Changes to a minibinder against a DUF721 domain-containing protein

The starting design is an 87-residue helical minibinder that lays its second and fourth helices against a DUF721 domain-containing protein from Thermotogales. The target sequence may be just one domain of that protein.

Target: MLTLKNAIKELSRTNSFFQKVYFLSILSEKSQEIFGQIIAKHIKFIEYKEGTLSIECDDCIWASEIRKMSRQIKKRIYNIVQIKVDKIIVSC

Starting design: QLEKELKEMLKELKKKEKEYKDSDPEQYEFYKNMKKLVNVVLKRNRGDNSAAARKLVKKFKKVVKAMLQGPSEREVSQLLVEVALLA

Structure prediction before any mutation:
Amino acid sequence: MLTLKNAIKELSRTNSFFQKVYFLSILSEKSQEIFGQIIAKHIKFIEYKEGTLSIECDDCIWASEIRKMSRQIKKRIYNIVQIKVDKIIVSC
Amino acid sequence: QLEKELKEMLKELKKKEKEYKDSDPEQYEFYKNMKKLVNVVLKRNRGDNSAAARKLVKKFKKVVKAMLQGPSEREVSQLLVEVALLA
């Protein structure tokens, strides 16, 4: 039986809309591993397009922390979920 | 039956896709993409009445209902992310 997640994964190979949905779901699933338990509670993954990841924070303090650590966060994302992120955009 | 519900969702998506084909390319692409997803699920889960299949159809009904209310691409994407996480 094919799950919804696996169906989205299959479509993501050739469709940019489903690539976005799939990547955002994986990032959300592993957000604690990537950001730690505290920061993960305050973020939402909004968009992924052409290597640019957009993150929304519930407080500008957390947005500031993420911007300071963007290089490290990109490395952690690649190591944990094998998604390449060239640029992180953070809003609050 | 789950297959019947998926086919009805597919009919609604085709109707909306056709409605926007010449007037709103962004909405057209949305319904086209959702139609693709329903078709994959339908093909791979034909005849399946398991608890997992019922949960999947329930999630899809929620997504289709939200789309018929005219949500933005961001709202639909976030809803699909939520549904994928619950899989």

Binder helix 2 covers the target's L4, A7, I8, L11, F17 and F18, a largely hydrophobic surface. Helix 4 runs along the target's F17, K20, V21, L24 and S25 and reaches the strand carrying F45 and I46. All structures and binding outcomes here come from prediction, and none has been measured in an experiment. Each round changes the incumbent, the best design so far, and is judged against it.

Round 1 changes L to K at position 37 and Q to L at position 78. In helix 2, L37 nestles among the target's L4, A7, I8, L11 and F18. In helix 4, Q78 rests on the target's K44 and hydrogen bonds to the backbone of F45. The variant's predicted engagement with the target fades sharply, and the starting design stays. No reliable binding arrangement emerges, so there are no new contacts to read. The likelier culprit is lysine, whose charge would be costly to bury among nonpolar side chains.

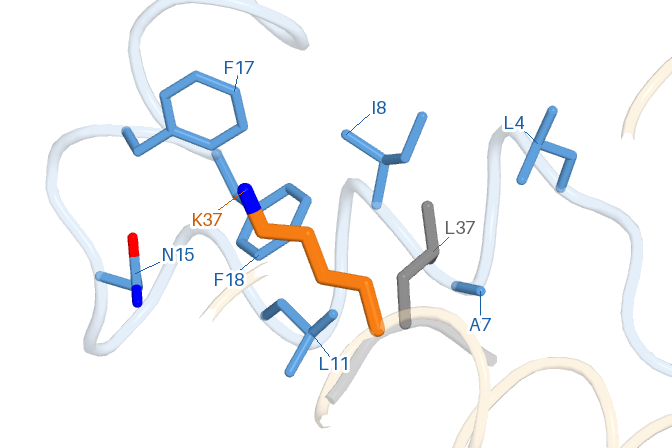
L to K at position 37, with the variant laid onto the earlier design's pose, shows the old side chain in gray, the new in orange, and target residues including L4, I8, L11 and F18 in blue. Only one of the repeated predictions is pictured each time, with dashes for its possible hydrogen bonds; the description keeps to bonds found in a majority of the models.

Round 2 changes N to A at position 33 and again Q to L at position 78. N33, in helix 2, hydrogen bonds to the target's N15 and lies against F17 and F18, while Q78 sits by the strand as before. Introducing the pair greatly increases predicted affinity, and both changes carry forward. A33 meets the target's L11 and F18, L78 meets I46, and the binder's F30 and M34 now reach F18. Nonpolar side chains plausibly suit these patches better than amides, though neither change can claim the gain alone. Leucine's presence here also points to lysine as the trouble in round 1.

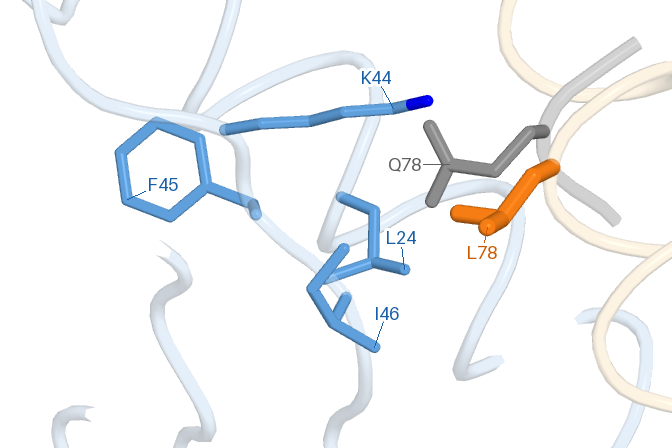
Q to L at position 78 is shown with the target's L24, K44, F45 and I46.

Round 3 changes F to N at position 30 and R to N at position 44, both in helix 2. F30 lies against the target's F17 and F18, and R44 against M1. The two are expected to strengthen the complex, and this variant becomes the incumbent. N30 hydrogen bonds to the target's N15, while N44 keeps M1 and hydrogen bonds to the backbone of L2. The binder's L80 also reaches the target's I8. Short polar side chains may fit these loop regions better than bulky ones.

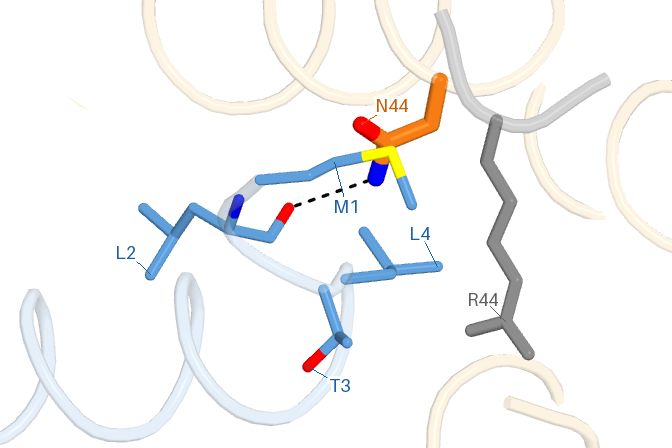
R to N at position 44 is shown with the target's M1, L2, T3 and L4.

Round 4 changes A to G at position 33, where alanine contacts the target's L11 and F18. The glycine variant's engagement with the target likely intensifies, and the change is kept. G33 only grazes those residues, but the binder's N30 now touches the target's F17. Glycine usually costs a helix stability, so one reading is that removing the methyl group lets the surfaces settle together well enough to repay that cost.

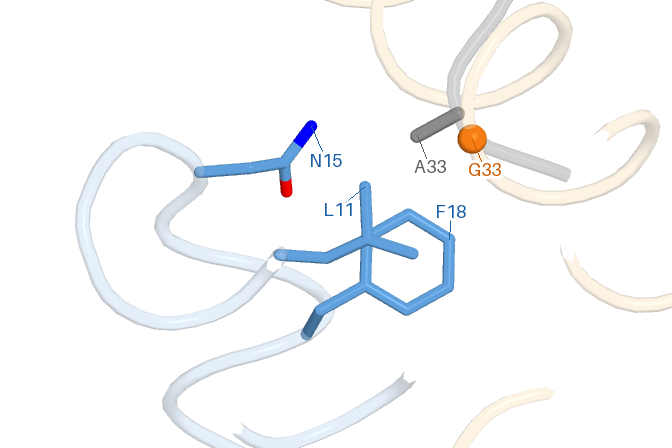
A to G at position 33 is shown with the target's L11, N15 and F18.

Round 5 changes A to G at position 84 and A to V at position 87. A84, in helix 4, brushes the target's K5, I8 and S25, and the terminal A87 contacts L4. Introducing these changes decreases predicted affinity, so the incumbent stands. G84 keeps only a faint contact with K5, and V87 merely skims L4 and K5. Looser packing at either position could be responsible.

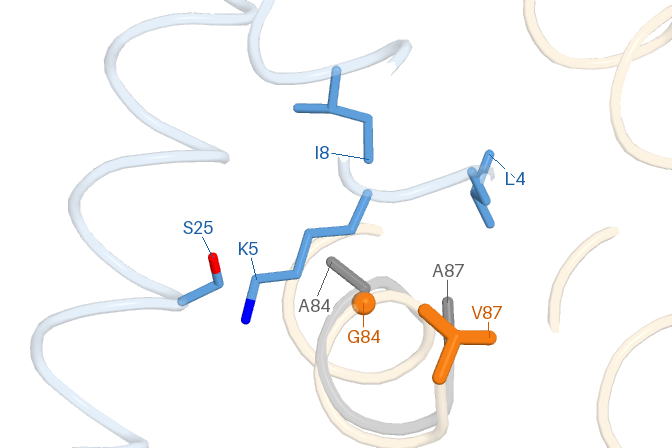
A to V at position 87 and A to G at position 84 are shown with the target's L4, K5, I8 and S25.

Round 6 changes S to A at position 77 and A to V at position 84. S77, in helix 4, lies against the target's F17 and K20, and A84 has only its light contacts. The complex is expected to be stronger, and both changes join the incumbent. A77 keeps the same partners, while V84 sits firmly against the target's K5 and S25. Valine may fill space that alanine leaves open, and alanine favors a helix more than serine does, but their contributions are not separated.

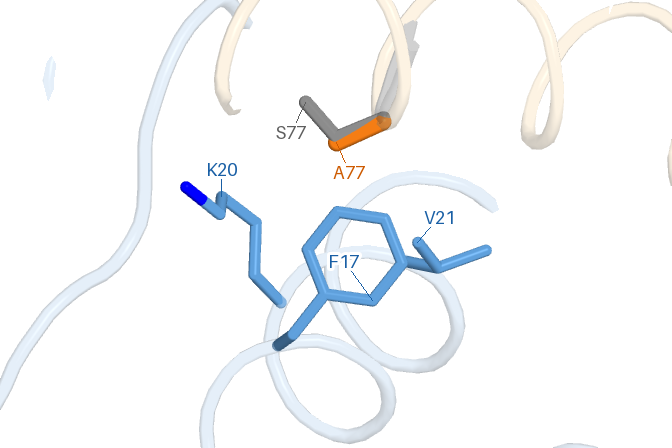
S to A at position 77 is shown with the target's F17, K20 and V21.

Round 7 changes E to D at position 29 and L to F at position 85. E29, in helix 2, grazes the target's N15 and F18, and L85, in helix 4, rests on the target's S25, S28 and E29. This variant's engagement likely fades, and it is set aside. Both new residues keep their partners, but the binder's V81 loses the target's L24. The larger ring may nudge helix 4 outward, or aspartate may destabilize helix 2.

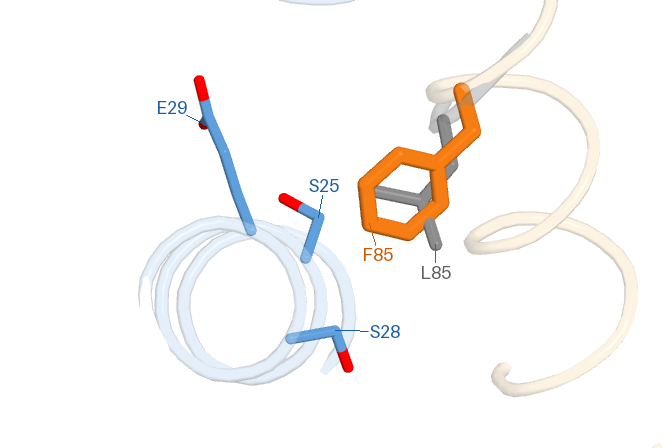
L to F at position 85 is shown with the target's S25, S28 and E29.

Round 8 changes E to H at position 73 and R to N at position 74, both in helix 4. E73 touches the target's F17 and forms a salt bridge with K20, while R74 forms one with E47. Introducing the pair leaves predicted affinity about the same, and the incumbent stays. H73 only brushes F17, and N74 hydrogen bonds to the target's K20 and the backbone of I46. These bonds may offset the lost salt bridges, or the bridges may contribute little.

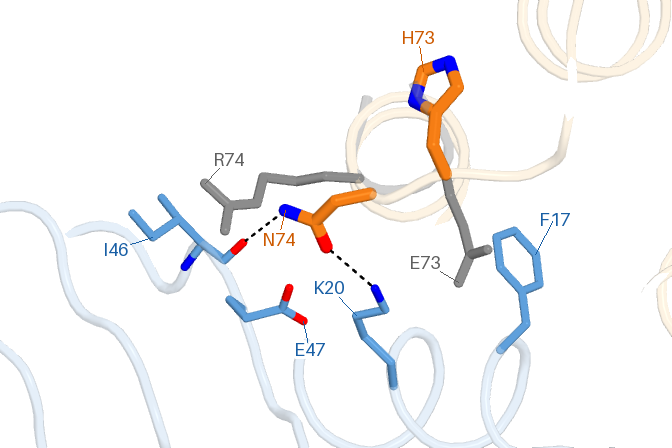
R to N at position 74 and E to H at position 73 are shown with the target's F17, K20, I46 and E47.

Round 9 changes R to K at position 74, the partner of the target's E47. Lysine is expected to leave the complex essentially unchanged, so arginine remains. K74 makes only glancing contact with the target's K20 and E47. The salt bridge thus seems dispensable, perhaps because water competes for both charges.

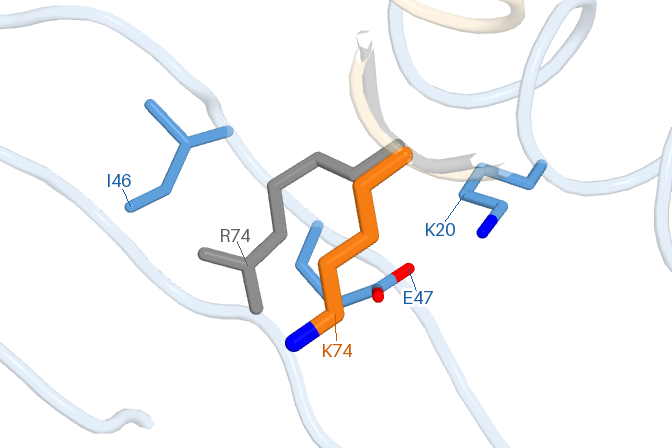
R to K at position 74 is shown with the target's K20, I46 and E47.

Round 10 changes E to Y at position 73 and L to M at position 78. E73 contacts the target's F17 and K20, and L78 contacts I46. The variant's engagement likely weakens, and neither change is kept. Y73 retains F17 without the salt bridge, and M78 only skims the target's L24, K44, F45 and I46. The binder's N30 loses F17, A77 loses K20, and R74 loses E47. Since round 8 tolerates losing both bridges, poorer packing is the likelier cause.

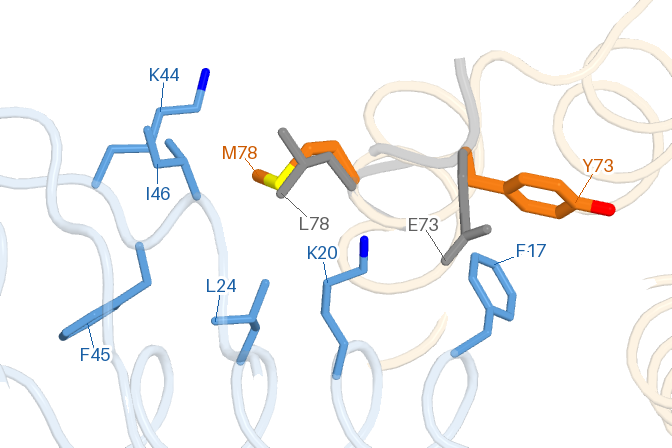
L to M at position 78 and E to Y at position 73 are shown with target residues including F17, K20, L24 and I46.

Round 11 changes E to T at position 29, where glutamate lightly touches the target's N15 and F18. Introducing threonine leaves predicted affinity about level, and the incumbent holds. T29 hydrogen bonds to N15, and the binder's E26 to the target's S16. Such bonds at the rim may do little more than replace bonds to water.

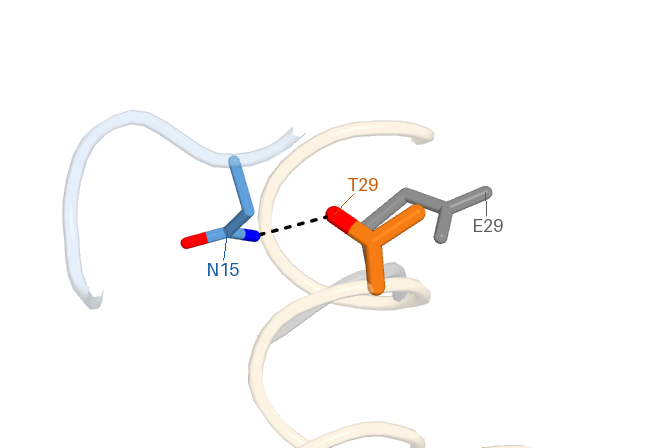
E to T at position 29 is shown with the target's N15.

Round 12 changes N to G at position 30 and L to K at position 80. N30 hydrogen bonds to the target's N15 and touches F17, while L80, in helix 4, sits among I8, F18 and V21. The pair is expected to weaken the complex severely and is dropped. G30 just grazes F17 and F18, and K80 contacts only F17. The binder's A77 loses F17 and K20, and its E26 pairs with K20 but also nears the like-charged E47. A charge in place of a core leucine probably disrupts the fit, though losing the asparagine may contribute.

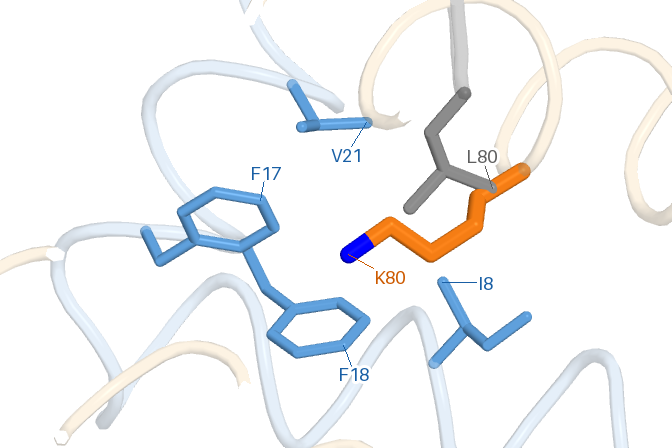
L to K at position 80 is shown with the target's I8, F17, F18 and V21.

Round 13 changes A to I at position 77, where alanine lies against the target's F17 and K20. The isoleucine variant's engagement likely remains steady, so alanine stays. I77 adds the target's V21, while the binder's R74 loses its bridge to E47. There appears to be room for a medium side chain, with little reward for filling it.

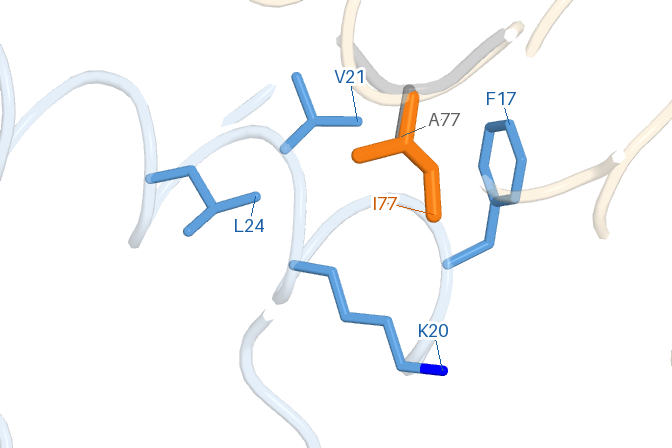
A to I at position 77 is shown with the target's F17, K20, V21 and L24.

Round 14 changes A to W at position 77 and L to Y at position 85. A77 contacts the target's F17 and K20, and L85 its S25, S28 and E29. Introducing both greatly decreases predicted affinity, and the incumbent remains. W77 additionally reaches the target's L24, I46 and E47, and Y85 hydrogen bonds to the backbone of S25 and E29. However, the binder's L78 loses I46, V81 loses L24, and R74 loses E47. The rings may prop helix 4 away, gaining contacts at their neighbors' expense.

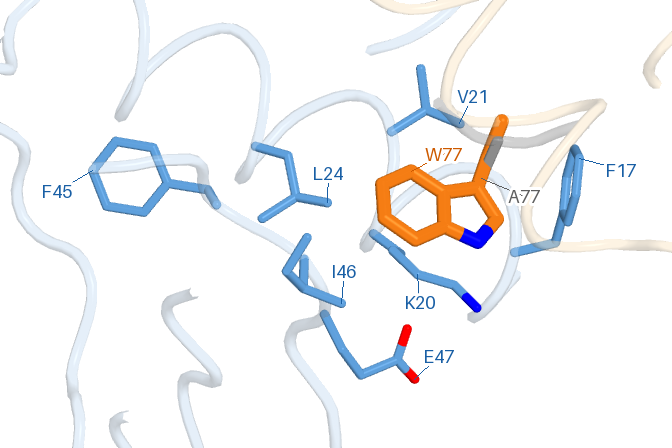
A to W at position 77 is shown with target residues including F17, K20, L24, I46 and E47.

Round 15 changes K to R at position 36 and L to F at position 78. K36, in helix 2, brushes the target's L2 and L11, and L78 rests on I46. These changes are expected to weaken the complex and are not adopted. R36 forms a salt bridge with the target's E10, F78 keeps I46, and R74 loses its bridge to E47. That loss is tolerated in other rounds, so the contacts do not explain the decline.

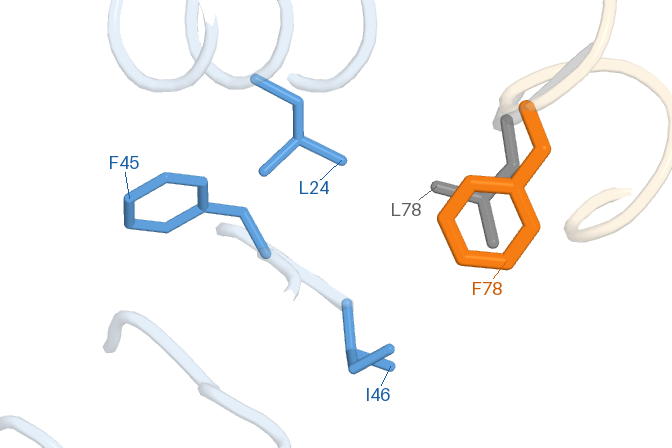
L to F at position 78 is shown with the target's L24, F45 and I46.

Round 16 changes E to H at position 26, a helix 2 residue that grazes the target's S16. The variant's engagement likely stays about the same, and the incumbent is retained. H26 grazes S16 too, suggesting this position is too peripheral for the change to matter.

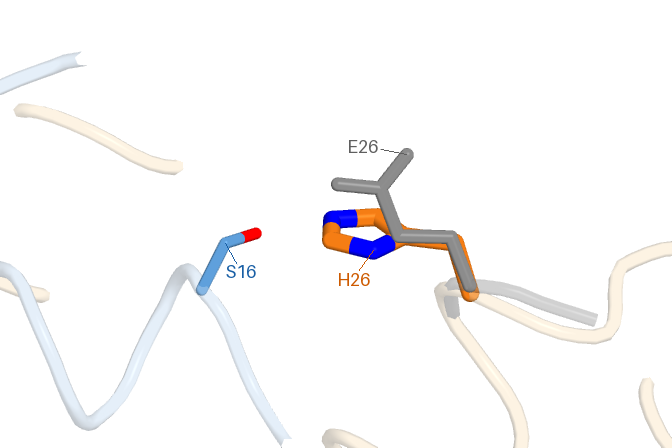
E to H at position 26 is shown with the target's S16.

The best design overall comes from round 6 and carries N30, G33, N44, A77, L78 and V84. It is predicted to bind far better than the start, with a confidently modelled interface.

Final design: QLEKELKEMLKELKKKEKEYKDSDPEQYENYKGMKKLVNVVLKNNRGDNSAAARKLVKKFKKVVKAMLQGPSEREVALLLVEVVLLA

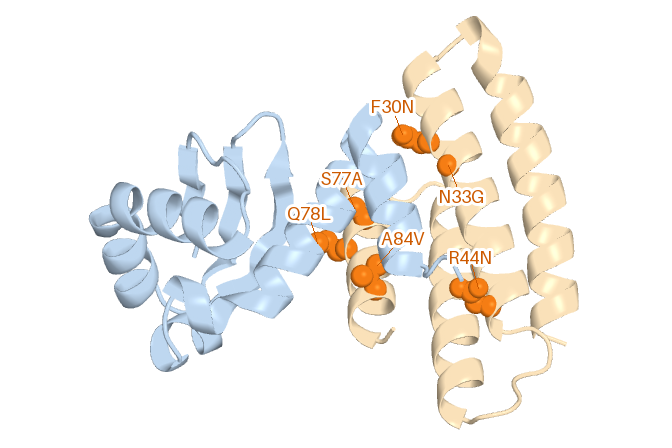
The whole final complex shows the target in pale blue and the binder in pale orange, with side chains that differ from the start as orange spheres.

The predictions favor a nonpolar core, with binder L37 and L80 covering the target's L4, I8, L11, F18 and V21, and binder V81 against V21, L24 and S25. Around it, they favor glycine at 33, alanine or isoleucine at 77, leucine at 78 against the target's I46, valine at 84 and leucine at 85. Asparagines at 30 and 44 supply hydrogen bonds to the target's N15 and L2 backbone, while binder positions 26, 29 and 74 accept some variation. Most of these preferences rest on paired changes. With that caveat, the predictions argue against lysine at 37 or 80, against aromatic rings at 73, 77, 78 or 85, and against counting on extra polar contacts at the rim.